A glutamate on a short helical stretch sits in the middle of this site, with a second glutamate right beside it and arginines and hydrophobic side chains around the pair. The target is a GDP-mannose pyrophosphatase from a Planctomycetota bacterium, possibly just one domain of it, and the binder is a 118-residue nanobody. Every structure and binding effect here comes from calculation, with none measured in the lab.

Target sequence: MNRIRGSDLMKPWTILRRETAFRNPILKVQQEVLVTPDGGETEWTVVELGDGVCVLPLGPTGFRMIRQYRPAVEEAVLEFPAGRREEGESVLDTARRELREEAGLEADRLTPLGWLWPLDGICRHRIHYVLAQNLSDVASAPEPFEDIVLETVERAELMRRLADGRLRDGVGAAGLSLLLAWEASGSESEAS

Starting nanobody: EVQLVESGGGLVQPGGSLRLSCTASGMIFGIFVMGWYRQAPGNQRELAATISSRGVIDYADSVKGRFTISRDKNTVYLQMNSLKPEDTAVYYCHLKRSAGLVGDINYWGQGTQVTVSS

Backbone model:
């Protein structure tokens, strides 16, 4: 009888059944029955969301961020511009669109920083991160809504806010981690 | 619930002008894009002009220089000058409400007919 190695237990699980428990225009909730490599069955809830793009707009005086009310957490939250990829868009297409729509910006230089699973235990969705530099304000119409605040936050101050709990957007915090890793790797000198 | 109320369509001779308006009922909070799409018989619906809550304006190439979009709070206007027969279409008011990574919510008006007689 052949001995089962530990690496065989890390093989992909098999989906026996998948049933949509809830659906709206934003997401699907799937109930799945899975077979583990050792033949066991288990139930797993999965939230399917579309892929998204989070843009880190870095100007000469800091990051160009937004603050808006988020009903899910019942607070105004400081965030980077972000949104879902639409059909037919590349990651950079989405980054340009979200910069324009949410921050009123264009960028001459867009650098992909990679992607992450923001909540891999339950959510099937990737967030792609894009550094945006050489920023320009696009022409404005006369009246932005006052319930959305644009903030420029200097890099060191943003890091202080992260350290003392005044930056609680996990997607944004992960984006800062990718940016710092990219900068520390020396890749920024080759991208210029 | 947001409802879009459109007005301003009609019949006009080539070279003429029309002004469309669209008002979104209720309060609109957050980041949004309002504008106009059009659909000629036998064609797919296409963008004509949009304006965001941040004041970012975009036009289709076919209307640049002839159409002007503007917004006053939750009312959007489309001034259409130098109209051509190919501008004949149903014009739909559109509002896209952006919720970031949560996604977008789209609202459509019932459409208003613009006919440019040749």
């Amino acid at each position: 009888m052949n001995r089962i190695r530990g690496s065989d237990l890390m093989k992909p699980w098999t989906i026996l059944r998948r049933e949509t428990a809830f659906r709206n225009p934003i997401l699907k909730v799937q109930q799945e029955v899975l077979v583990t490599p050792d033949g066991g069955e288990t139930e797993w809830t999965v939230v399917e969301l579309g892929d998204g793009v989070c843009v880190l707009p870095l100007g000469p005086t800091g990051f160009r961020m937004i603050r808006q009310y988020r009903p899910a957490v019942e607070e105004a939250v400081l965030e980077f511009p972000a949104g879902r990829r639409e059909e037919g868009e590349s990651v950079l297409d989405t980054a340009r669109r979200e910069l324009r729509e949410e921050a009123g910006l264009e960028a001459d230089r867009l650098t992909p920083l990679g992607w992450l699973w923001p909540l891999d235990g339950i959510c099937r969705h990737r967030i792609h991160y894009v550094l945006a530099q050489n920023l320009s304000d696009v022409a404005s119409a006369p009246e932005p809504f006052e319930d959305i605040v644009l903030e420029t936050v200097e890099r060191a101050e943003l890091m202080r806010r992260l350290a003392d709990g005044r930056l609680r957007d996990g997607v944004g915090a992960a984006g800062l981690s990718l940016l710092l890793a990219w900068e520390a790797s020396g890749s920024e000198s080759e991208a210029s | 619930e947001v409802q879009l109320v459109e007005s301003g369509g009609g019949l006009v001779q080539p070279g003429g002008s029309l002004r469309l308006s669209c008002t979104a009922s209720g309060m609109i909070f957050g980041i949004f894009v309002m504008g106009w799409y059009r659909q000629a018989p036998g064609n797919q619906r296409e963008l004509a002009a949009t304006i965001s809550s941040r004041g970012v304006i975009d036009y289709a190439d076919s209307v640049k220089g002839r159409f002007t979009i503007s917004r006053d709070k939750n009312t959007v206007y489309l001034q259409m000058n130098s109209l051509k027969p190919e501008d004949t279409a149903v014009y739909y008011c559109h509002l896209k409400r952006s919720a970031g990574l949560v996604g977008d919510i789209n609202y459509w008006g019932q459409g208003t007919q613009v006919t440019v007689s040749s």

Numbering runs sequentially along each chain and follows no antibody scheme. The central glutamate is the target's Glu102, which the starting nanobody reaches with all three CDRs, through Ile31, Arg54 and Ser98. Every change below is made in the binder.

Ala99→Asp, in CDR3, is predicted to be neutral. The alanine's backbone hydrogen-bonds to the target's Arg70, and the aspartate forms a salt bridge with that arginine instead. The new ion pair may only repay the lost bond and the cost of stripping water from the charges. The starting design stays.

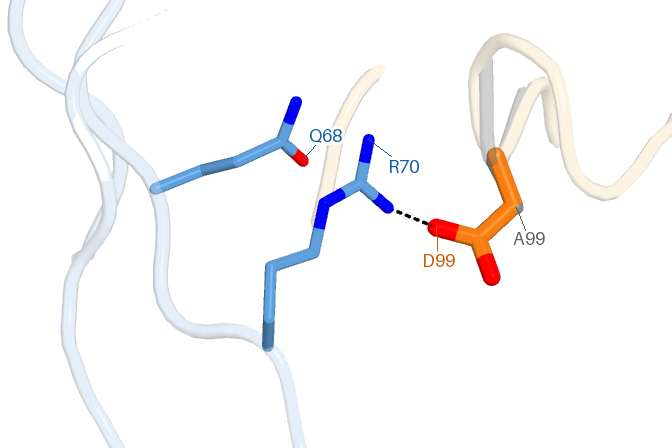
Ala99→Asp beside the target's Gln68 and Arg70, with the old side chain in gray, the new one in orange and target residues in blue. Only one of the repeated predictions is pictured each time, with dashes for its possible hydrogen bonds; a bond that most other predictions lack is treated as absent in the text.

Arg54→Val/Ile57→Leu, both in CDR2, is favored by the calculation. Arg54 hydrogen-bonds to the backbone of the target's Glu102 and rests against Glu102 and Leu150. Valine gives up the bond but keeps that packing, so a compact hydrophobic group seems sufficient here. Position 57 stays peripheral, grazing the target's Arg100 and now Ser140 as well. Neither change is tested alone, and both go into the new best design so far.

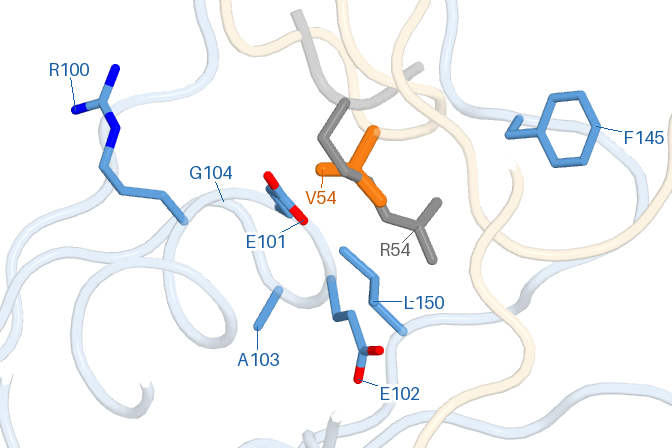
Arg54→Val among the target's Arg100 to Gly104, Phe145 and Leu150.

Gly103→Arg is strongly disfavored by the calculation. This CDR3 glycine only brushes the target's Arg84, and with arginine in its place no reliable bound arrangement emerges. A long cation beside Arg84 could be repelled, or the loop may need glycine's backbone freedom. The glycine is kept.

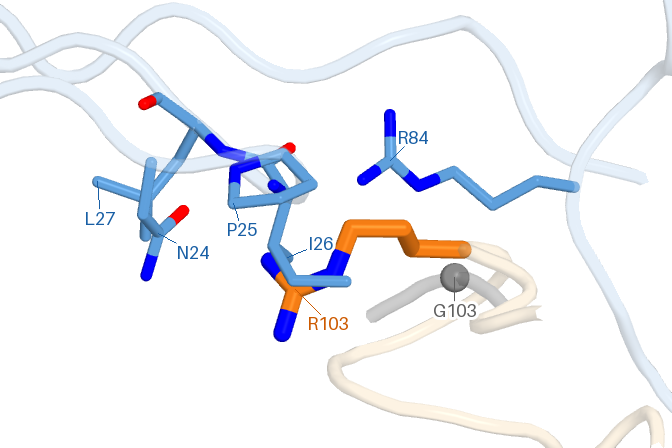
Gly103→Arg overlaid on the earlier pose, near the target's Asn24 to Leu27 and Arg84.

Next door, Val102→Tyr is predicted to be deleterious. Both residues make a backbone hydrogen bond to the target's Arg84, but valine lies against the target's Ile26 while tyrosine leans on Leu49. The larger ring may fit this hydrophobic edge less well, although the contacts alone don't settle it. Valine stays.

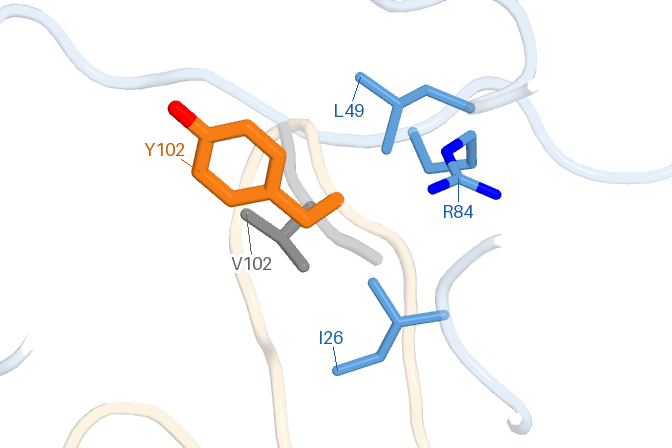
Val102→Tyr with the target's Ile26, Leu49 and Arg84.

The calculation favors Leu101→Pro/Asp104→Ser, both in CDR3. Leu101 fills a pocket lined by the target's Gly52, Ala82, Gly83, Ile127 and Val171, and its backbone bonds to Arg84. Proline loses that bond and covers less of the pocket, mainly Ala82 and Ile127, but it may stiffen the loop usefully. Asp104 sits uncomfortably close to the target's Glu86 and Glu98, whereas serine is uncharged and just skims Pro25 and Ile26.

Elsewhere, the binder's Ser52 now rests on the target's Glu101 and bonds to its backbone, and framework Arg71 bonds to the backbone of the target's Glu143. Relief of charge repulsion is a plausible reason for the gain, but the two changes can't be separated. This mutant becomes the best design so far.

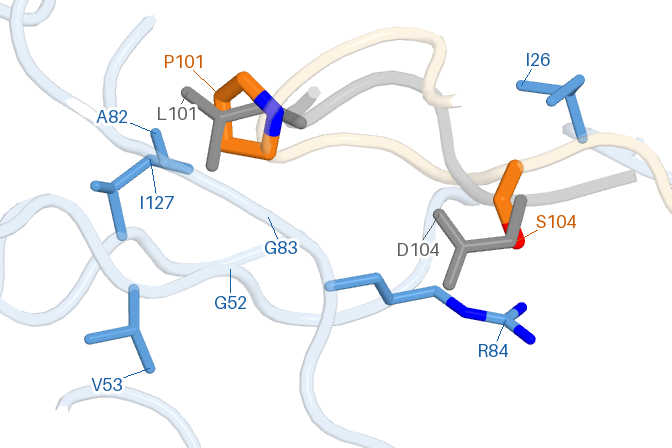
Leu101→Pro/Asp104→Ser with the target's Ile26, Gly52, Val53, Ala82 to Arg84 and Ile127.

Ile28→Trp/Val56→Asp is predicted to be highly deleterious. In the best design so far, Ile28 of CDR1 lies on the target's Phe145, and Val56 of CDR2 on Arg100 and Val138. The mutant has no dependable pose. Tryptophan may be too bulky, or aspartate may spoil a hydrophobic contact despite the arginine nearby. Neither change is retained.

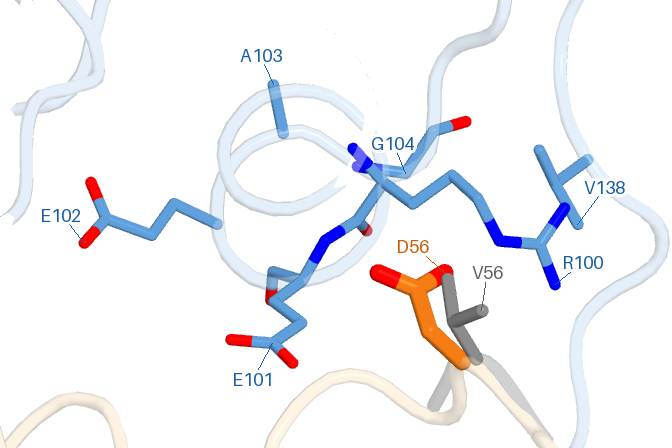
Val56→Asp superimposed on the earlier pose, beside the target's Arg100 to Gly104 and Val138.

Gly55→Pro/Pro101→Phe is disfavored by the calculation. Gly55 makes a backbone-to-backbone hydrogen bond with the target's Ala141, while proline bonds to Ser140 and rests on Ala141. Phenylalanine reaches further across the pocket than Pro101, adding the target's Gly83, His125 and Val171, and the binder's Val54 picks up Ala103. However, the backbone bonds that the binder's Ser52 and Arg71 make to the target disappear. Either change could be nudging the nanobody out of register, and both are dropped.

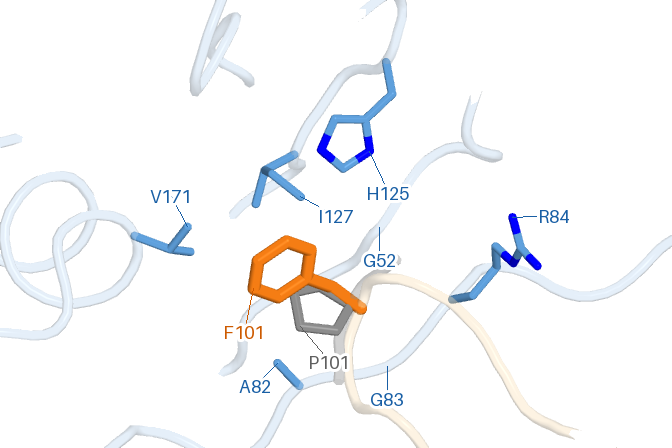
Pro101→Phe among the target's Gly52, Ala82 to Arg84, His125, Ile127 and Val171.

For Phe29→Ser/Pro101→Ala, the prediction is strongly deleterious. Phe29 only grazes the target's Asp147, Pro101 sits on Ala82 and Ile127, and after the changes the complex can't be modelled with confidence. Alanine offers less surface and less rigidity than proline, while Phe29 may help hold CDR1 in shape. The best design so far is unchanged.

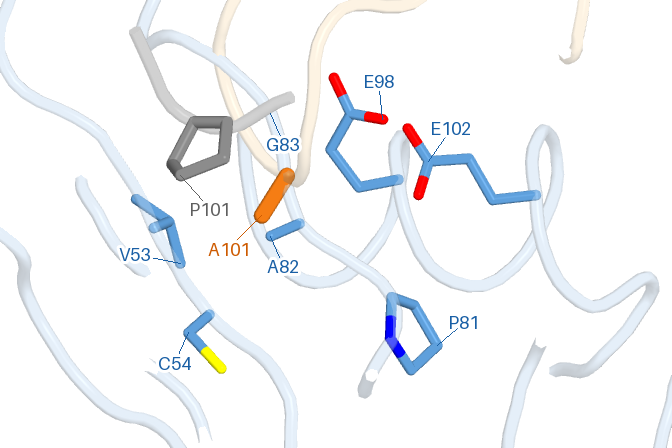
Pro101→Ala placed on the earlier pose, with the target's Val53, Cys54, Pro81 to Gly83, Glu98 and Glu102.

Ile28→Arg/Gly55→Tyr is heavily disfavored by the calculation. It replaces the isoleucine lying on the target's Phe145 with a charge, and puts a large ring where the binder's backbone meets the target's Ala141. No convincing pose remains. Lost hydrophobic packing and crowding are both reasonable explanations, and the mutant is set aside.

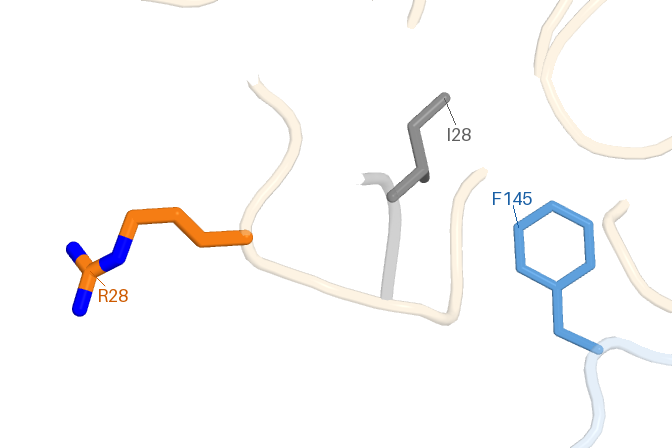
Ile28→Arg overlaid on the earlier pose, next to the target's Phe145.

The calculation also strongly disfavors Gly30→Met/Ser104→Met. Gly30 of CDR1 hydrogen-bonds through its backbone to the target's Asp147, and Ser104 lightly touches Pro25 and Ile26. With methionine at both positions, the nanobody finds no reliable placement. One or both spots may lack room for a long side chain, so the small residues stay.

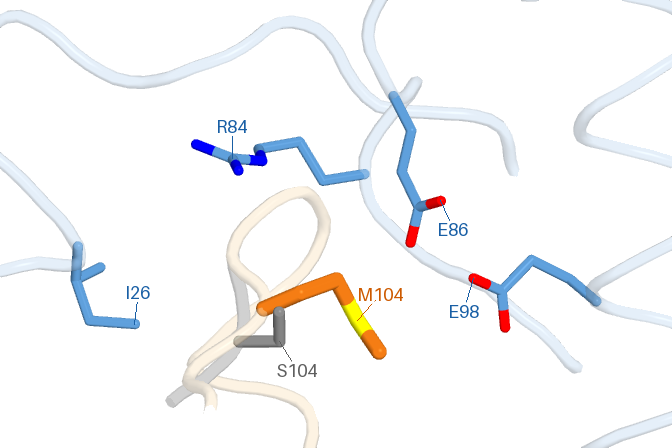
Ser104→Met laid over the earlier pose, near the target's Ile26, Arg84, Glu86 and Glu98.

Ser52→Tyr/Lys96→Trp is predicted to be severely deleterious. Both original residues engage the target's Glu101, Ser52 through its bond to the backbone and Lys96 through a salt bridge. Lys96 also pairs with the target's Glu86, which presumably offsets having Arg97 close by. The aromatic replacements remove that positive charge and add bulk, and no trustworthy complex results. Both are discarded.

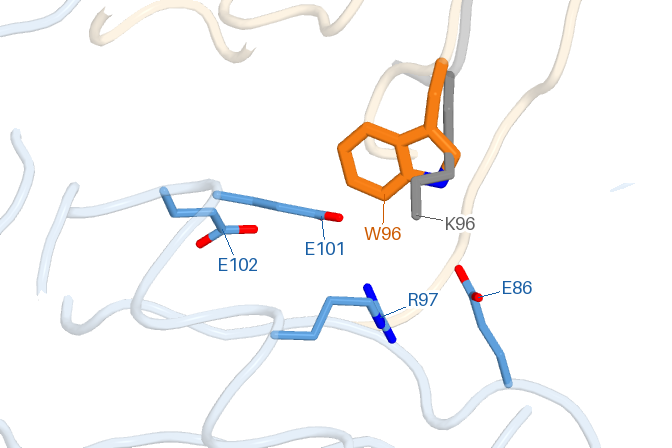
Lys96→Trp superimposed on the earlier pose, with the target's Glu86, Arg97, Glu101 and Glu102.

Ala99→Leu is predicted to be beneficial. By this stage the alanine makes only glancing contact with the target's Ile26 and Arg70. Leucine settles against Ile26 and has a backbone hydrogen bond to Arg70, though the binder's Gly55 loses its bond to the target's Ala141. Since this is a single change, the gain belongs to it, probably through better hydrophobic cover of Ile26. This is now the best design so far.

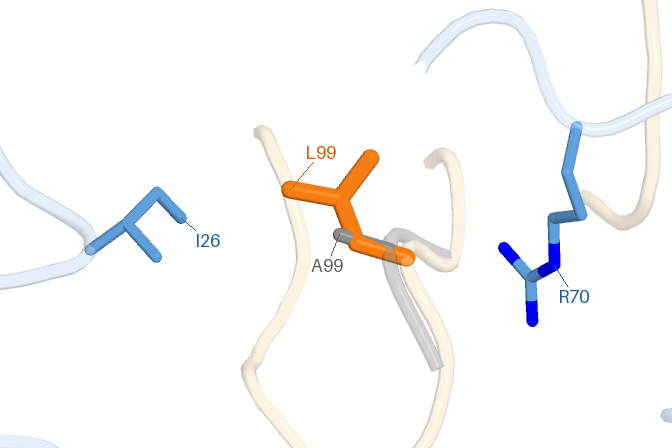
Ala99→Leu next to the target's Ile26 and Arg70.

Leu99→Tyr comes out neutral in the calculation. Tyrosine keeps both the packing on the target's Ile26 and the backbone bond to Arg70, while the binder's Ser98 loses its hydrogen bond to the target's Glu102. The position seems to accept either an aliphatic or an aromatic group, and leucine is kept.

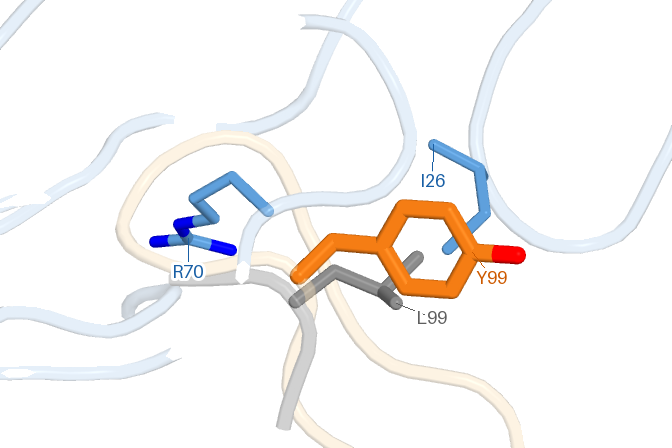
Leu99→Tyr with the target's Ile26 and Arg70.

Val54→Lys/Gly55→Asp is strongly disfavored by the calculation. Val54 lies against the target's Glu102 and Leu150, Gly55 now only skims Ala139 to Ala141, and the mutant yields no credible pose. Arginine at 54 is compatible with a bound model in the starting design, so positive charge alone is an unlikely explanation. Losing the glycine is a plausible one, though it is never tested alone. Neither change is carried forward.

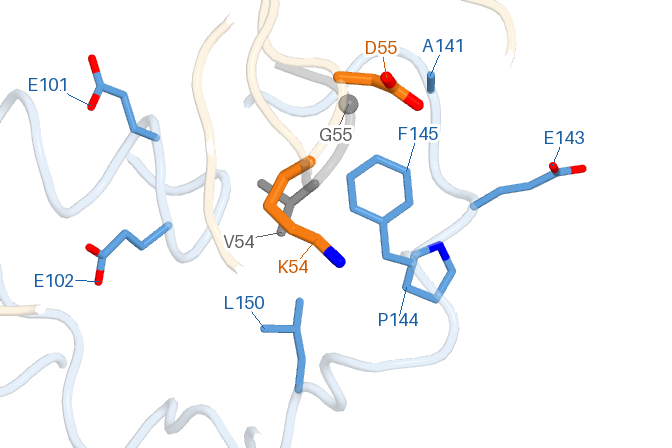
Val54→Lys/Gly55→Asp near the target's Glu101, Glu102, Ala141, Glu143 to Phe145 and Leu150.

Ile31→His/Lys96→Gln is predicted to be very deleterious. Ile31 nestles among the target's Ile66, Gln68, Glu102 and Ile148, where a polar ring is probably a poor substitute. Glutamine can't reproduce the salt bridges from Lys96 to the target's Glu86 and Glu101. The modelled complex is no longer reliable, either change could be responsible, and both are left out.

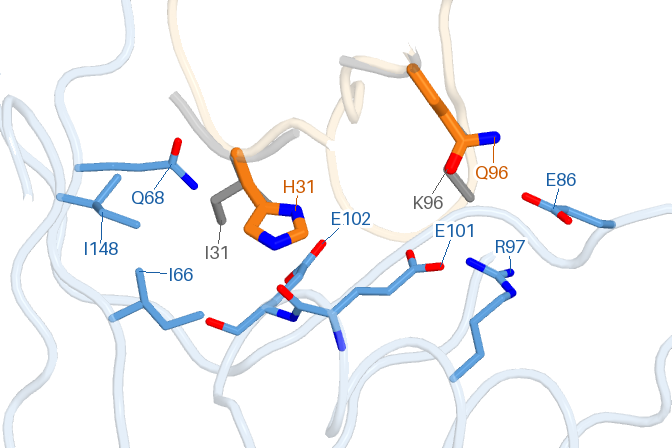
Ile31→His/Lys96→Gln overlaid on the earlier pose, with the target's Ile66, Gln68, Glu86, Arg97, Glu101, Glu102 and Ile148.

The best design overall carries Arg54→Val/Ile57→Leu/Ala99→Leu/Leu101→Pro/Asp104→Ser. The calculation strongly favors it over the start, although its predicted interface is only moderately confident.

Final nanobody: EVQLVESGGGLVQPGGSLRLSCTASGMIFGIFVMGWYRQAPGNQRELAATISSVGVLDYADSVKGRFTISRDKNTVYLQMNSLKPEDTAVYYCHLKRSLGPVGSINYWGQGTQVTVSS

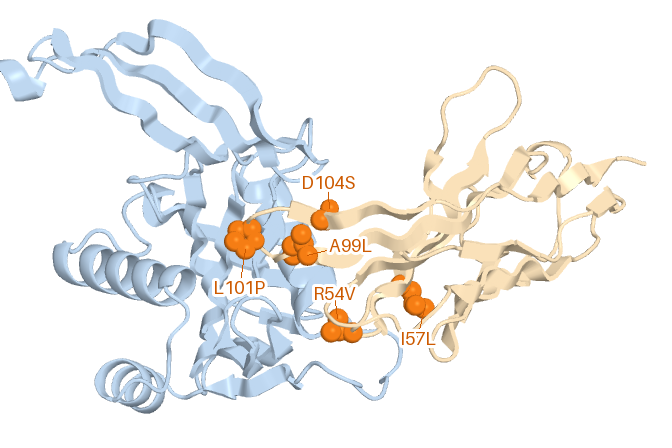
The whole final complex, with the target in pale blue, the binder in pale orange and side chains that differ from the start as orange spheres.

For this target, the predictions favor hydrophobic packing around a few well-matched polar anchors. On the binder, that means Ile31 against the target's Ile66 and Ile148, valines at 54 and 56 against Leu150 and Val138, and leucine or tyrosine at 99 against Ile26. Proline at 101 serves the Ala82 and Ile127 pocket, and valine is preferred to tyrosine at 102. The anchors are the binder's Lys96 paired with the target's Glu86 and Glu101, Asp58 paired with Arg100, and Ser52 and Ser98 bonded to the central glutamates.

The predictions also favor a small, uncharged residue at binder position 104 and glycines at 30, 55 and 103. Avoid putting a negative charge near the target's Glu86 and Glu98, removing the Lys96 charge, or adding bulk where the loops run close to the target. Most of these cautions come from paired changes, so they are less certain for any one position than the single-change results at 99, 102 and 103.